Variants of a nanobody against the RimM PRC barrel

The surface covered by this nanobody was a mostly hydrophobic patch of strands and loops, rich in leucine, isoleucine and proline and bordered by aspartates. It belonged to the target, the PRC barrel domain of ribosome maturation factor RimM from Methylobacterium nodulans, and included that domain's C-terminal tail. All structures and binding effects described here came from computational prediction, with nothing measured at the bench.

Target sequence: DEDEFFSADLIGLAVVDAAGTRLGTIRAVPNYGGGDLLEIEPTGGGAAALLPFTRAFVPKVDIAAREVTIDPPDDL

Starting nanobody: QLQLVESGGGLVQAGGSMRLSCAASGTISYSTVGWHRQAPGKQRELVAKIFIESPSYDDSVKGRFTISRDNTKNTVYLQMNSLKVEDTAVYYCAARNLTNPDDLYWGQGTQVTVSS

The predicted pose of the binder on its target:
């Protein structure tokens, strides 16, 4: 199953923003019916954050570097 | 269910500073949290937003405003420095639940008035 394999590759990767700031680590890739989400454990602790796993919000995934780059949503 | 309550607005002279607070009754770590403002006769505009510890700002406020959060108090702050008359607006705290994009929550707004 491509989705199961893809999720396993993502868990544990570092999450950085476009400036290179380490934000946290992918803890899980849940799906509540609207598509895959990255569940991110923040570096400083606290409650996990969720980000839709789309090319717009996650422009770069680098499995070899163990890192994903995110572009947080602009619309509110 | 997320509830947002703004505080800290008021009257301030141009060049002054003010800090707005947005207290949340639920977990705000699941969403992007931001501040919008609406001046009289104008459309509401995004001023600043924060995701985890990654802030983003409208060009009109860069270098003057700072958004921050304190997850131990479930609170997001907007520190506004070097205020200008054109910053006069009602400021709204907003949060979006990213698992359901139709869940956009707004506070009641707090008036900021900058006098010359």
């Amino acid at each position: 199953d491509e989705d199961e394999f893809f999720s396993a590759d993502l868990i544990g990767l570092a999450v950085v923003d476009a400036a290179g700031t380490r934000l946290g680590t992918i803890r899980a890739v849940p799906n509540y019916g609207g598509g895959d989400l990255l569940e991110i454990e923040p570096t400083g602790g606290g409650a996990a954050a969720l980000l839709p796993f789309t090319r717009a919000f996650v422009p770069k995934v680098d499995i070899a570097a163990r890192e994903v780059t995110i572009d947080p949503p602009d619309d509110l | 269910q997320l509830q947002l309550v703004e505080s800290g607005g008021g009257l301030v002279q141009a060049g002054g500073s003010m800090r707005l607070s947005c207290a949340a009754s639920g977990t705000i770590s699941y969403s992007t949290v931001g501040w919008h403002r609406q001046a009289p006769g104008k459309q509401r505009e995004l001023v600043a937003k924060i995701f985890i510890e990654s802030p983003s700002y409208d060009d009109s406020v860069k270098g003057r405003f700072t958004i921050s959060r304190d997850n131990t108090k479930n609170t997001v702050y907007l520190q506004m420095n070097s205020l200008k008359v054109e910053d006069t607006a009602v400021y709204y705290c907003a949060a979006r639940n990213l698992t359901n994009p139709d869940d956009l929550y707004w506070g009641q707004g707090t008036q900021v008035t900058v006098s010359s």

Residues are numbered sequentially along each chain, without an antibody numbering scheme. In the starting model, the binder's CDR2 loop set Phe51 and Ile52 against the target's strands, while Lys49 and Ser54 made polar contacts. Residues from CDR1, CDR3 and the framework gathered around the target's terminal Leu76. Each mutant was compared with the template, meaning the best design so far, and its edits were carried forward only if it became the new template.

With p.Asp103Glu in CDR3, predicted binding was unchanged. Neither acidic side chain made a lasting contact with the target, so the extra methylene apparently had nothing to act on.

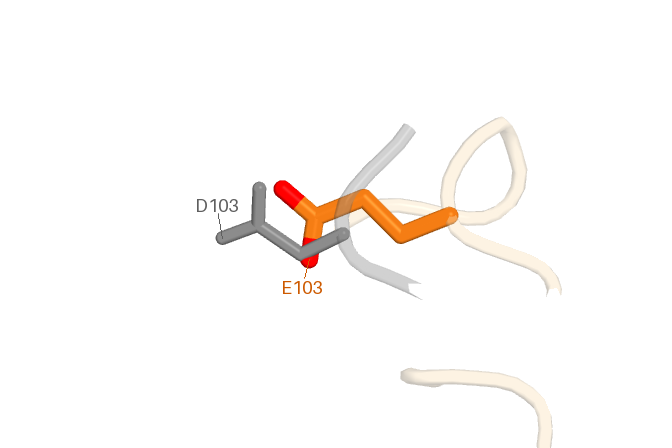
The p.Asp103Glu site, with the old side chain gray and the new one orange; target residues, blue in other close-ups, are too distant to appear. Each close-up shows one of several predicted models, with close polar atoms joined by dashes; a bond that most other predictions lack is treated as absent in the text.

Combining p.Thr32Trp in CDR1 with p.Ile52Tyr in CDR2 made predicted affinity fall sharply. Binder Thr32 had rested on target Leu76, and Ile52 on target Ile40, Pro42 and Ala49. The mutant could not be placed reliably. Crowding by the larger rings was plausible, but neither edit could be blamed individually.

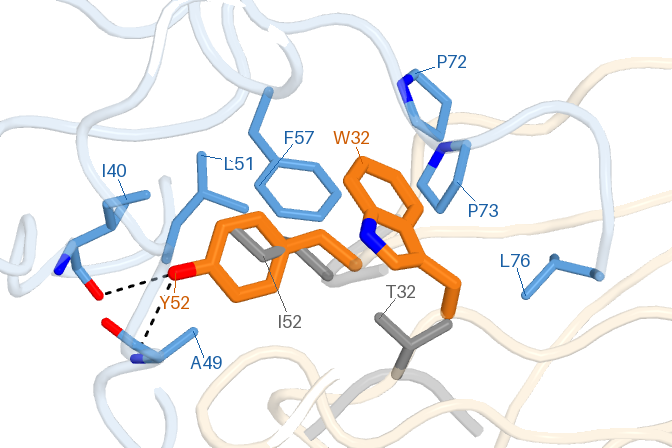
Edits p.Thr32Trp and p.Ile52Tyr, with target residues including Ile40, Ala49 and Leu76.

The single edit p.Thr32Phe left predicted binding about the same. The ring kept threonine's contact with target Leu76 and also reached Phe57 and Pro72. This position could therefore hold an aromatic residue, although the added packing brought no evident benefit.

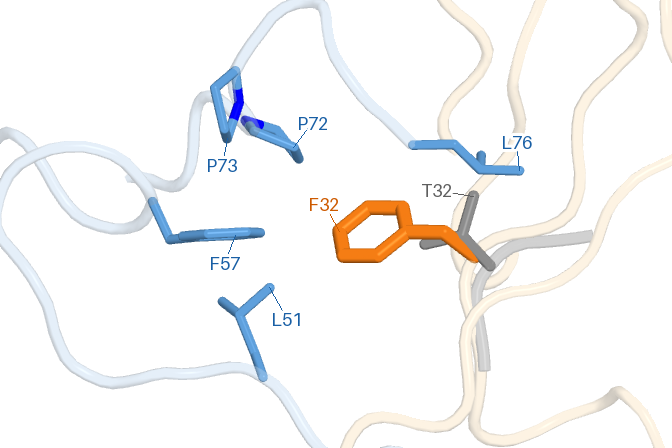
Edit p.Thr32Phe beside target Phe57, Pro72 and Leu76.

A mutant carrying p.Lys49Arg and p.Glu53Met, both in CDR2, was expected to bind much like the template. Arginine retained a hydrogen bond to the backbone of target Pro73 but lost lysine's bond to Pro72 and its salt bridge with Asp74. Methionine lay against target Ile40 and Pro42, whereas glutamate had only grazed Leu23. The binder shifted, and its Ser54 lost a hydrogen bond to target Asp17, so gains and losses may have cancelled.

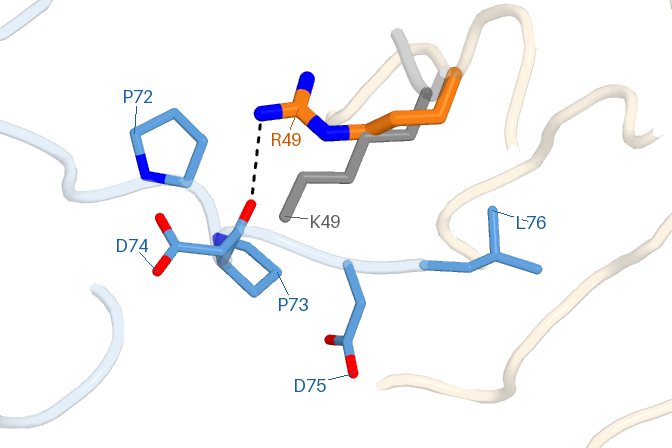
Edit p.Lys49Arg along the target tail from Pro72 to Leu76.

Predicted affinity also held steady with p.Ser54Gln in CDR2. Serine had hydrogen-bonded to target Asp17 and touched Leu23, and glutamine kept only the Leu23 contact. In the shifted pose, binder Lys49 exchanged its backbone partners for target Asp74 and binder Ala94 met target Leu76, perhaps in compensation.

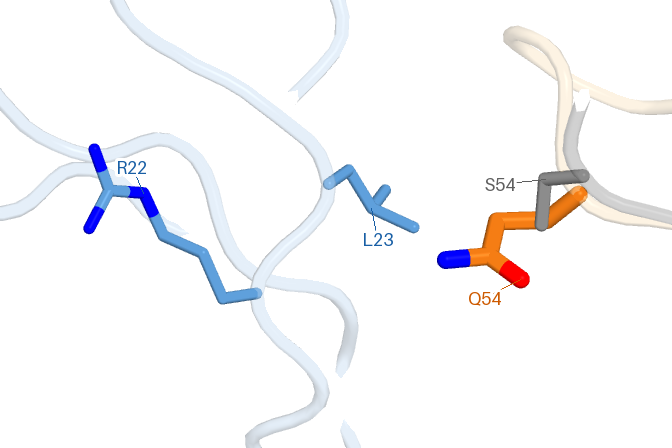
Edit p.Ser54Gln near target Arg22 and Leu23, with the old binder superimposed on the new pose.

Together, p.Tyr30Asn in CDR1 and p.Phe51Gly in CDR2 were predicted to diminish binding. Binder Tyr30 had leaned on target Ala48, while Phe51 had nestled among target Ile40, Ala49, Leu50, Leu51, Ile70 and Pro72. No dependable pose emerged. Glycine would leave that hydrophobic site empty and loosen the loop, a likely cost, though the edits were not tested separately.

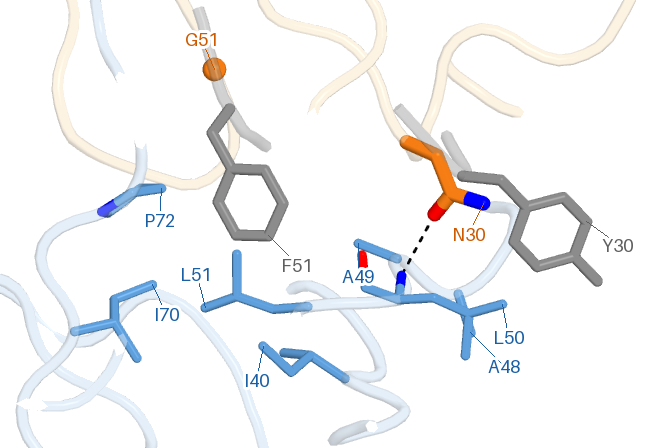
Edits p.Tyr30Asn and p.Phe51Gly, with target Ala48, Leu51, Ile70 and their neighbours.

The mutant with p.Gly34Ala in CDR1 and p.Ile52Val in CDR2 was expected to be a weaker binder. Binder Gly34 had just brushed target Leu76, and Ile52 had covered target Ile40, Pro42 and Ala49. Adding a methyl group in a tight spot or shortening a packed side chain could each be costly, but the new arrangement was too uncertain to distinguish them.

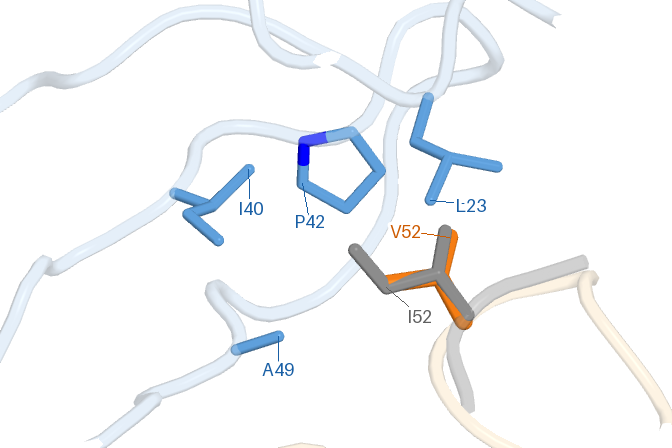
Edit p.Ile52Val among target Leu23, Ile40, Pro42 and Ala49.

In CDR3, p.Arg96Phe was predicted to destabilize the complex. Arginine had lain against target Leu76, and the mutant gave no trustworthy structure. A flexible, positively charged side chain probably suited the acidic tail better than a rigid, neutral ring.

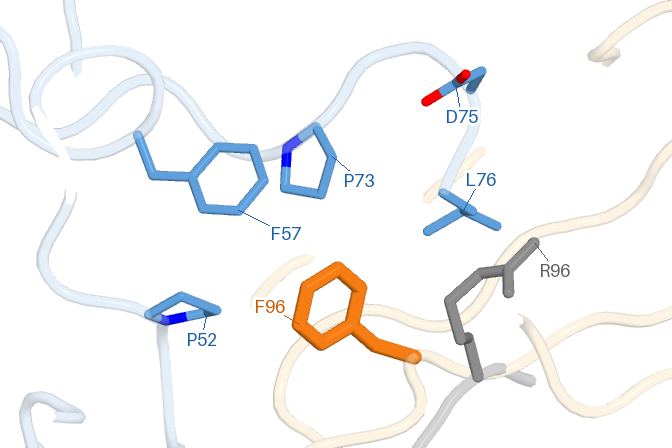
Edit p.Arg96Phe with target residues including Pro73, Asp75 and Leu76.

Predicted binding was reduced by p.Ser54Tyr in CDR2. Serine had fitted against target Asp17 and Leu23, but tyrosine's contacts could not be assigned with confidence. Since glutamine had given up the Asp17 hydrogen bond without penalty, the bulk and stiffness of the ring seemed a likelier cause than loss of that bond alone.

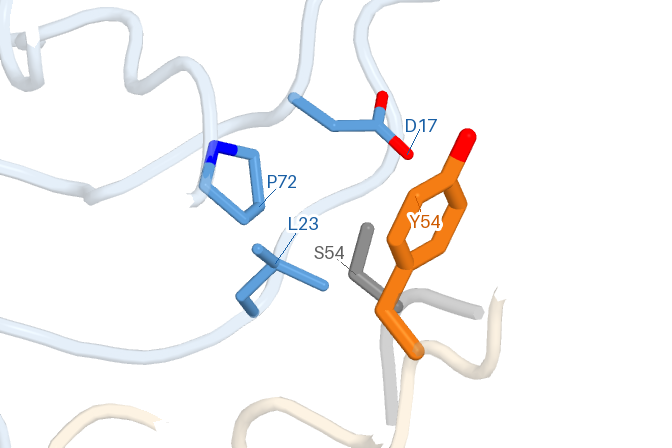
Edit p.Ser54Tyr near target Asp17, Leu23 and Pro72.

The CDR3 edit p.Thr99Ser made little difference to predicted affinity. Threonine had packed against target Tyr32 and Leu37, whereas serine, lacking the methyl group, only skimmed Tyr32 and Leu50. That packing appeared dispensable.

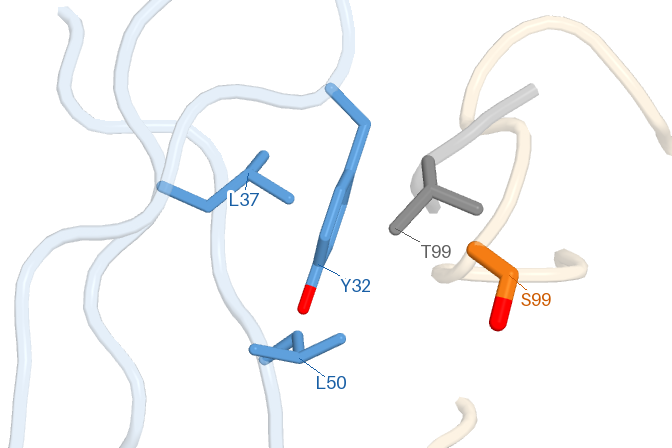
Edit p.Thr99Ser with target Tyr32, Leu37 and Leu50.

After p.Ser29Gln in CDR1, predicted binding was unchanged. Serine had hovered at the edge of target Ala47, Ala48 and Ala49, and the longer glutamine settled on Ala47. A polar side chain on so small a residue presumably buried little useful surface.

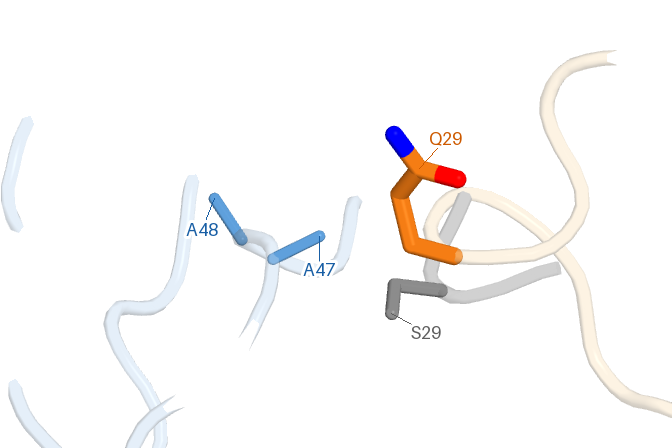
Edit p.Ser29Gln beside target Ala47 and Ala48.

The p.Leu98Ile mutant, altered in CDR3, was expected to bind about as well as the template. Leucine had contacted target Leu51, Pro52 and Pro73, and its isomer kept only the prolines. Elsewhere, binder Phe51 withdrew from target Ile40 and Ala49 while binder Ala94 gained target Leu76, apparently an even trade.

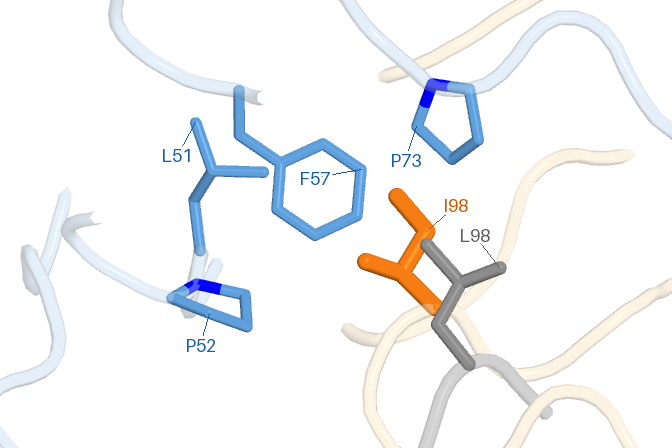
Edit p.Leu98Ile near target Leu51, Pro52 and Pro73, with the old binder superimposed on the new pose.

Pairing p.Phe51Leu with p.Leu98Ile likewise left predicted affinity level. Binder Leu51 retained only target Ile70 and Pro72 from the ring's broad footprint, Ile98 moved to target Leu50, and binder Lys49 lost its hydrogen bonds to the target backbone. A smaller hydrophobic residue thus seemed adequate at position 51, at least in this pairing.

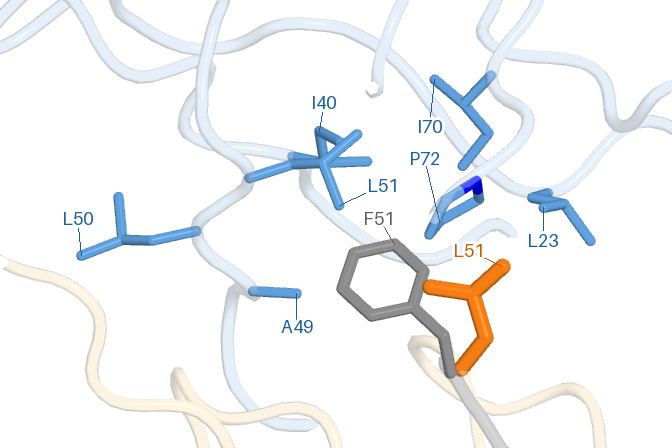
Edit p.Phe51Leu among target residues including Ile40, Ile70 and Pro72.

With p.Leu98Val, predicted affinity rose, and this mutant became the template. Valine kept only target Pro73 from leucine's contacts. Binder Ser29 gained a hydrogen bond to the backbone of target Ala48, binder Lys49 switched a backbone bond from target Pro72 to Asp74, and binder Ala94 reached target Leu76, while Phe51 gave up some packing. All but the Ser29 bond had also appeared with p.Leu98Ile alone, suggesting that the shorter side chain helped by letting CDR1 settle against the target.

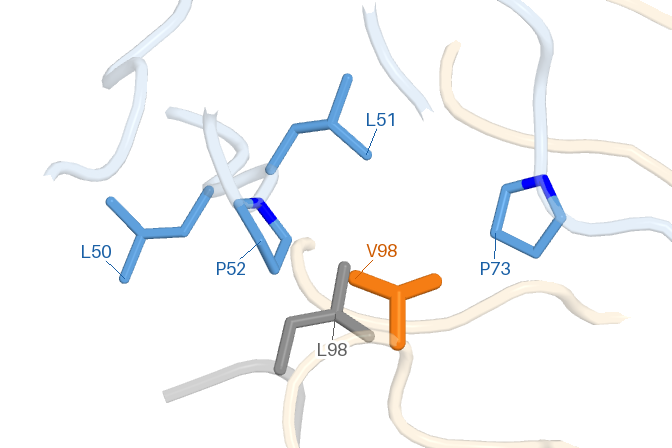
Edit p.Leu98Val with target Leu50, Leu51, Pro52 and Pro73.

Adding p.Ser31Tyr in CDR1 and p.Glu53Ala in CDR2 improved predicted binding, and both joined Val98 in the template. Binder position 31 had no persistent target contact before or after, and position 53 still only grazed target Leu23. The contacts did not explain the gain. Removing a negative charge near an acidic target might have helped, but neither edit was isolated.

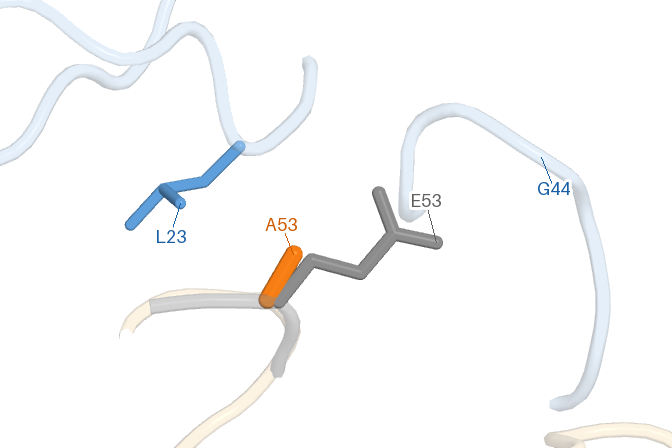
Edit p.Glu53Ala near target Leu23 and Gly44.

On this template, p.Val33Phe in CDR1 was predicted to diminish binding. Both residues made only glancing contact with target Leu76, leaving no clear cause at the interface. The larger ring may have disturbed the nanobody's own packing.

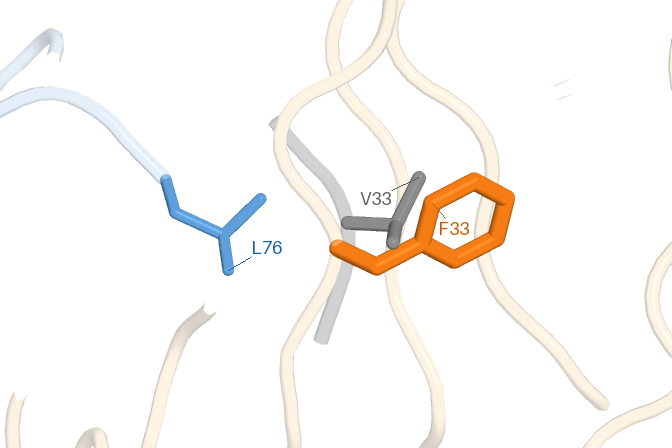
Edit p.Val33Phe with target Leu76.

The CDR3 edit p.Val98Ile greatly reduced predicted binding. Valine had sat against target Pro73, whereas isoleucine merely brushed Leu51, Pro52 and Phe57. Binder Ile52, Ser54 and Arg96 also lost packing against target Leu23, Asp17 and Asp75, respectively. Isoleucine had matched leucine earlier, so both comparisons favored valine, perhaps because an extra carbon here altered how the whole binder was seated.

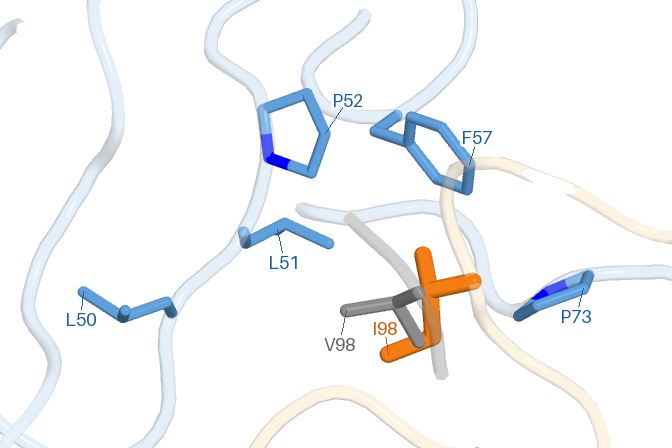
Edit p.Val98Ile near target Leu51, Pro52, Phe57 and Pro73.

In CDR1, p.Tyr30Ser was predicted to boost binding substantially, and it entered the template. Tyrosine had by this stage been resting on target Leu50. Serine preserved that contact and added a hydrogen bond to the Leu50 backbone. Binder Thr99 also reached Leu50, while Phe51 lost contact with target Pro73. The small residue probably let the loop approach the strand closely enough to satisfy an exposed backbone group.

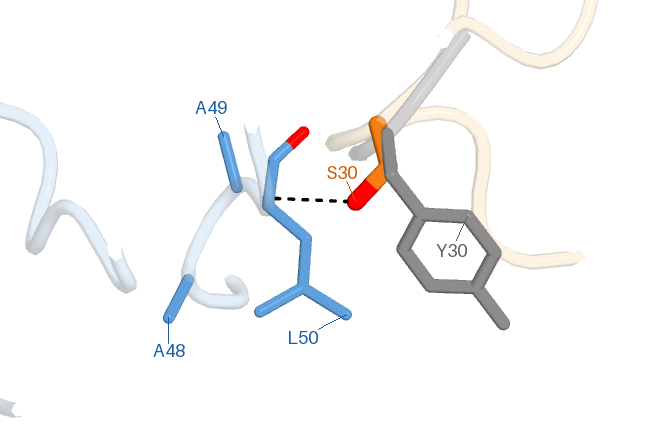
Edit p.Tyr30Ser beside target Ala48, Ala49 and Leu50.

Predicted binding was essentially unchanged by p.Thr32Val in CDR1, so the template kept threonine. Valine, similar in shape but with a methyl in place of the hydroxyl, held on to target Leu76 and added Pro73. As with phenylalanine here, extra hydrophobic contact gave no clear advantage.

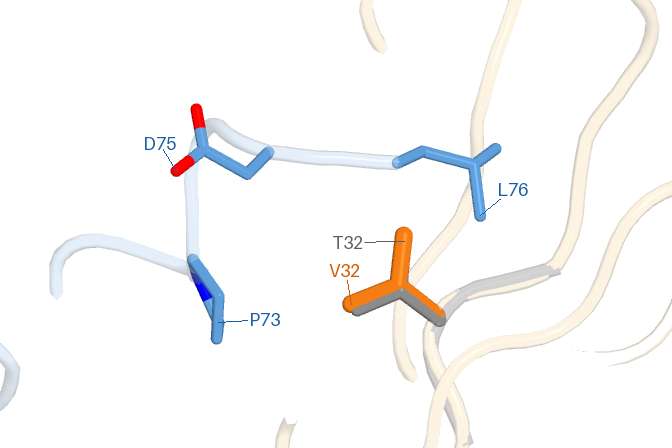
Edit p.Thr32Val with target Pro73, Asp75 and Leu76.

The best design overall carried p.Tyr30Ser, p.Ser31Tyr, p.Glu53Ala and p.Leu98Val. It was expected to be a much stronger binder than the starting nanobody, and its interface was modelled with confidence.

Final nanobody: QLQLVESGGGLVQAGGSMRLSCAASGTISSYTVGWHRQAPGKQRELVAKIFIASPSYDDSVKGRFTISRDNTKNTVYLQMNSLKVEDTAVYYCAARNVTNPDDLYWGQGTQVTVSS

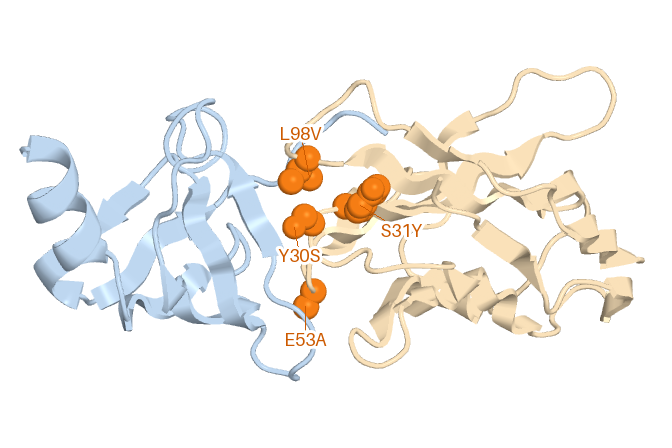
The whole final complex, with the target pale blue, the binder pale orange and side chains that differ from the start as orange spheres.

Taken together, the predictions favored a binder that combined hydrophobic packing with hydrogen bonds to the target's backbone. Binder Phe51 covered target Leu51, Ile70 and Pro72, and binder Ile52 covered target Leu23, Ile40 and Ala49. Binder Ser29, Ser30 and Lys49 bonded to the backbone of target Ala48, Leu50 and Asp74, respectively, while binder Ser54 bonded to target Asp17. At the tail, binder Val98 met target Pro73, Arg96 met target Asp75, and binder Thr32, His36, Leu46 and Ala94 surrounded target Leu76.

The clearest predicted preferences were for small side chains, serine at binder position 30 and valine at 98, with Tyr31 and Ala53 supported only as a pair. Positions 29, 32, 99 and 103 tolerated the single edits tried. The predictions disfavored phenylalanine at 33 or 96, tyrosine at 54, and leucine or isoleucine at 98. With less certainty, because those edits came in pairs, they also favored keeping a substantial hydrophobic side chain at 51 and isoleucine at 52. On this surface, a close fit generally served the modelled complex better than added bulk.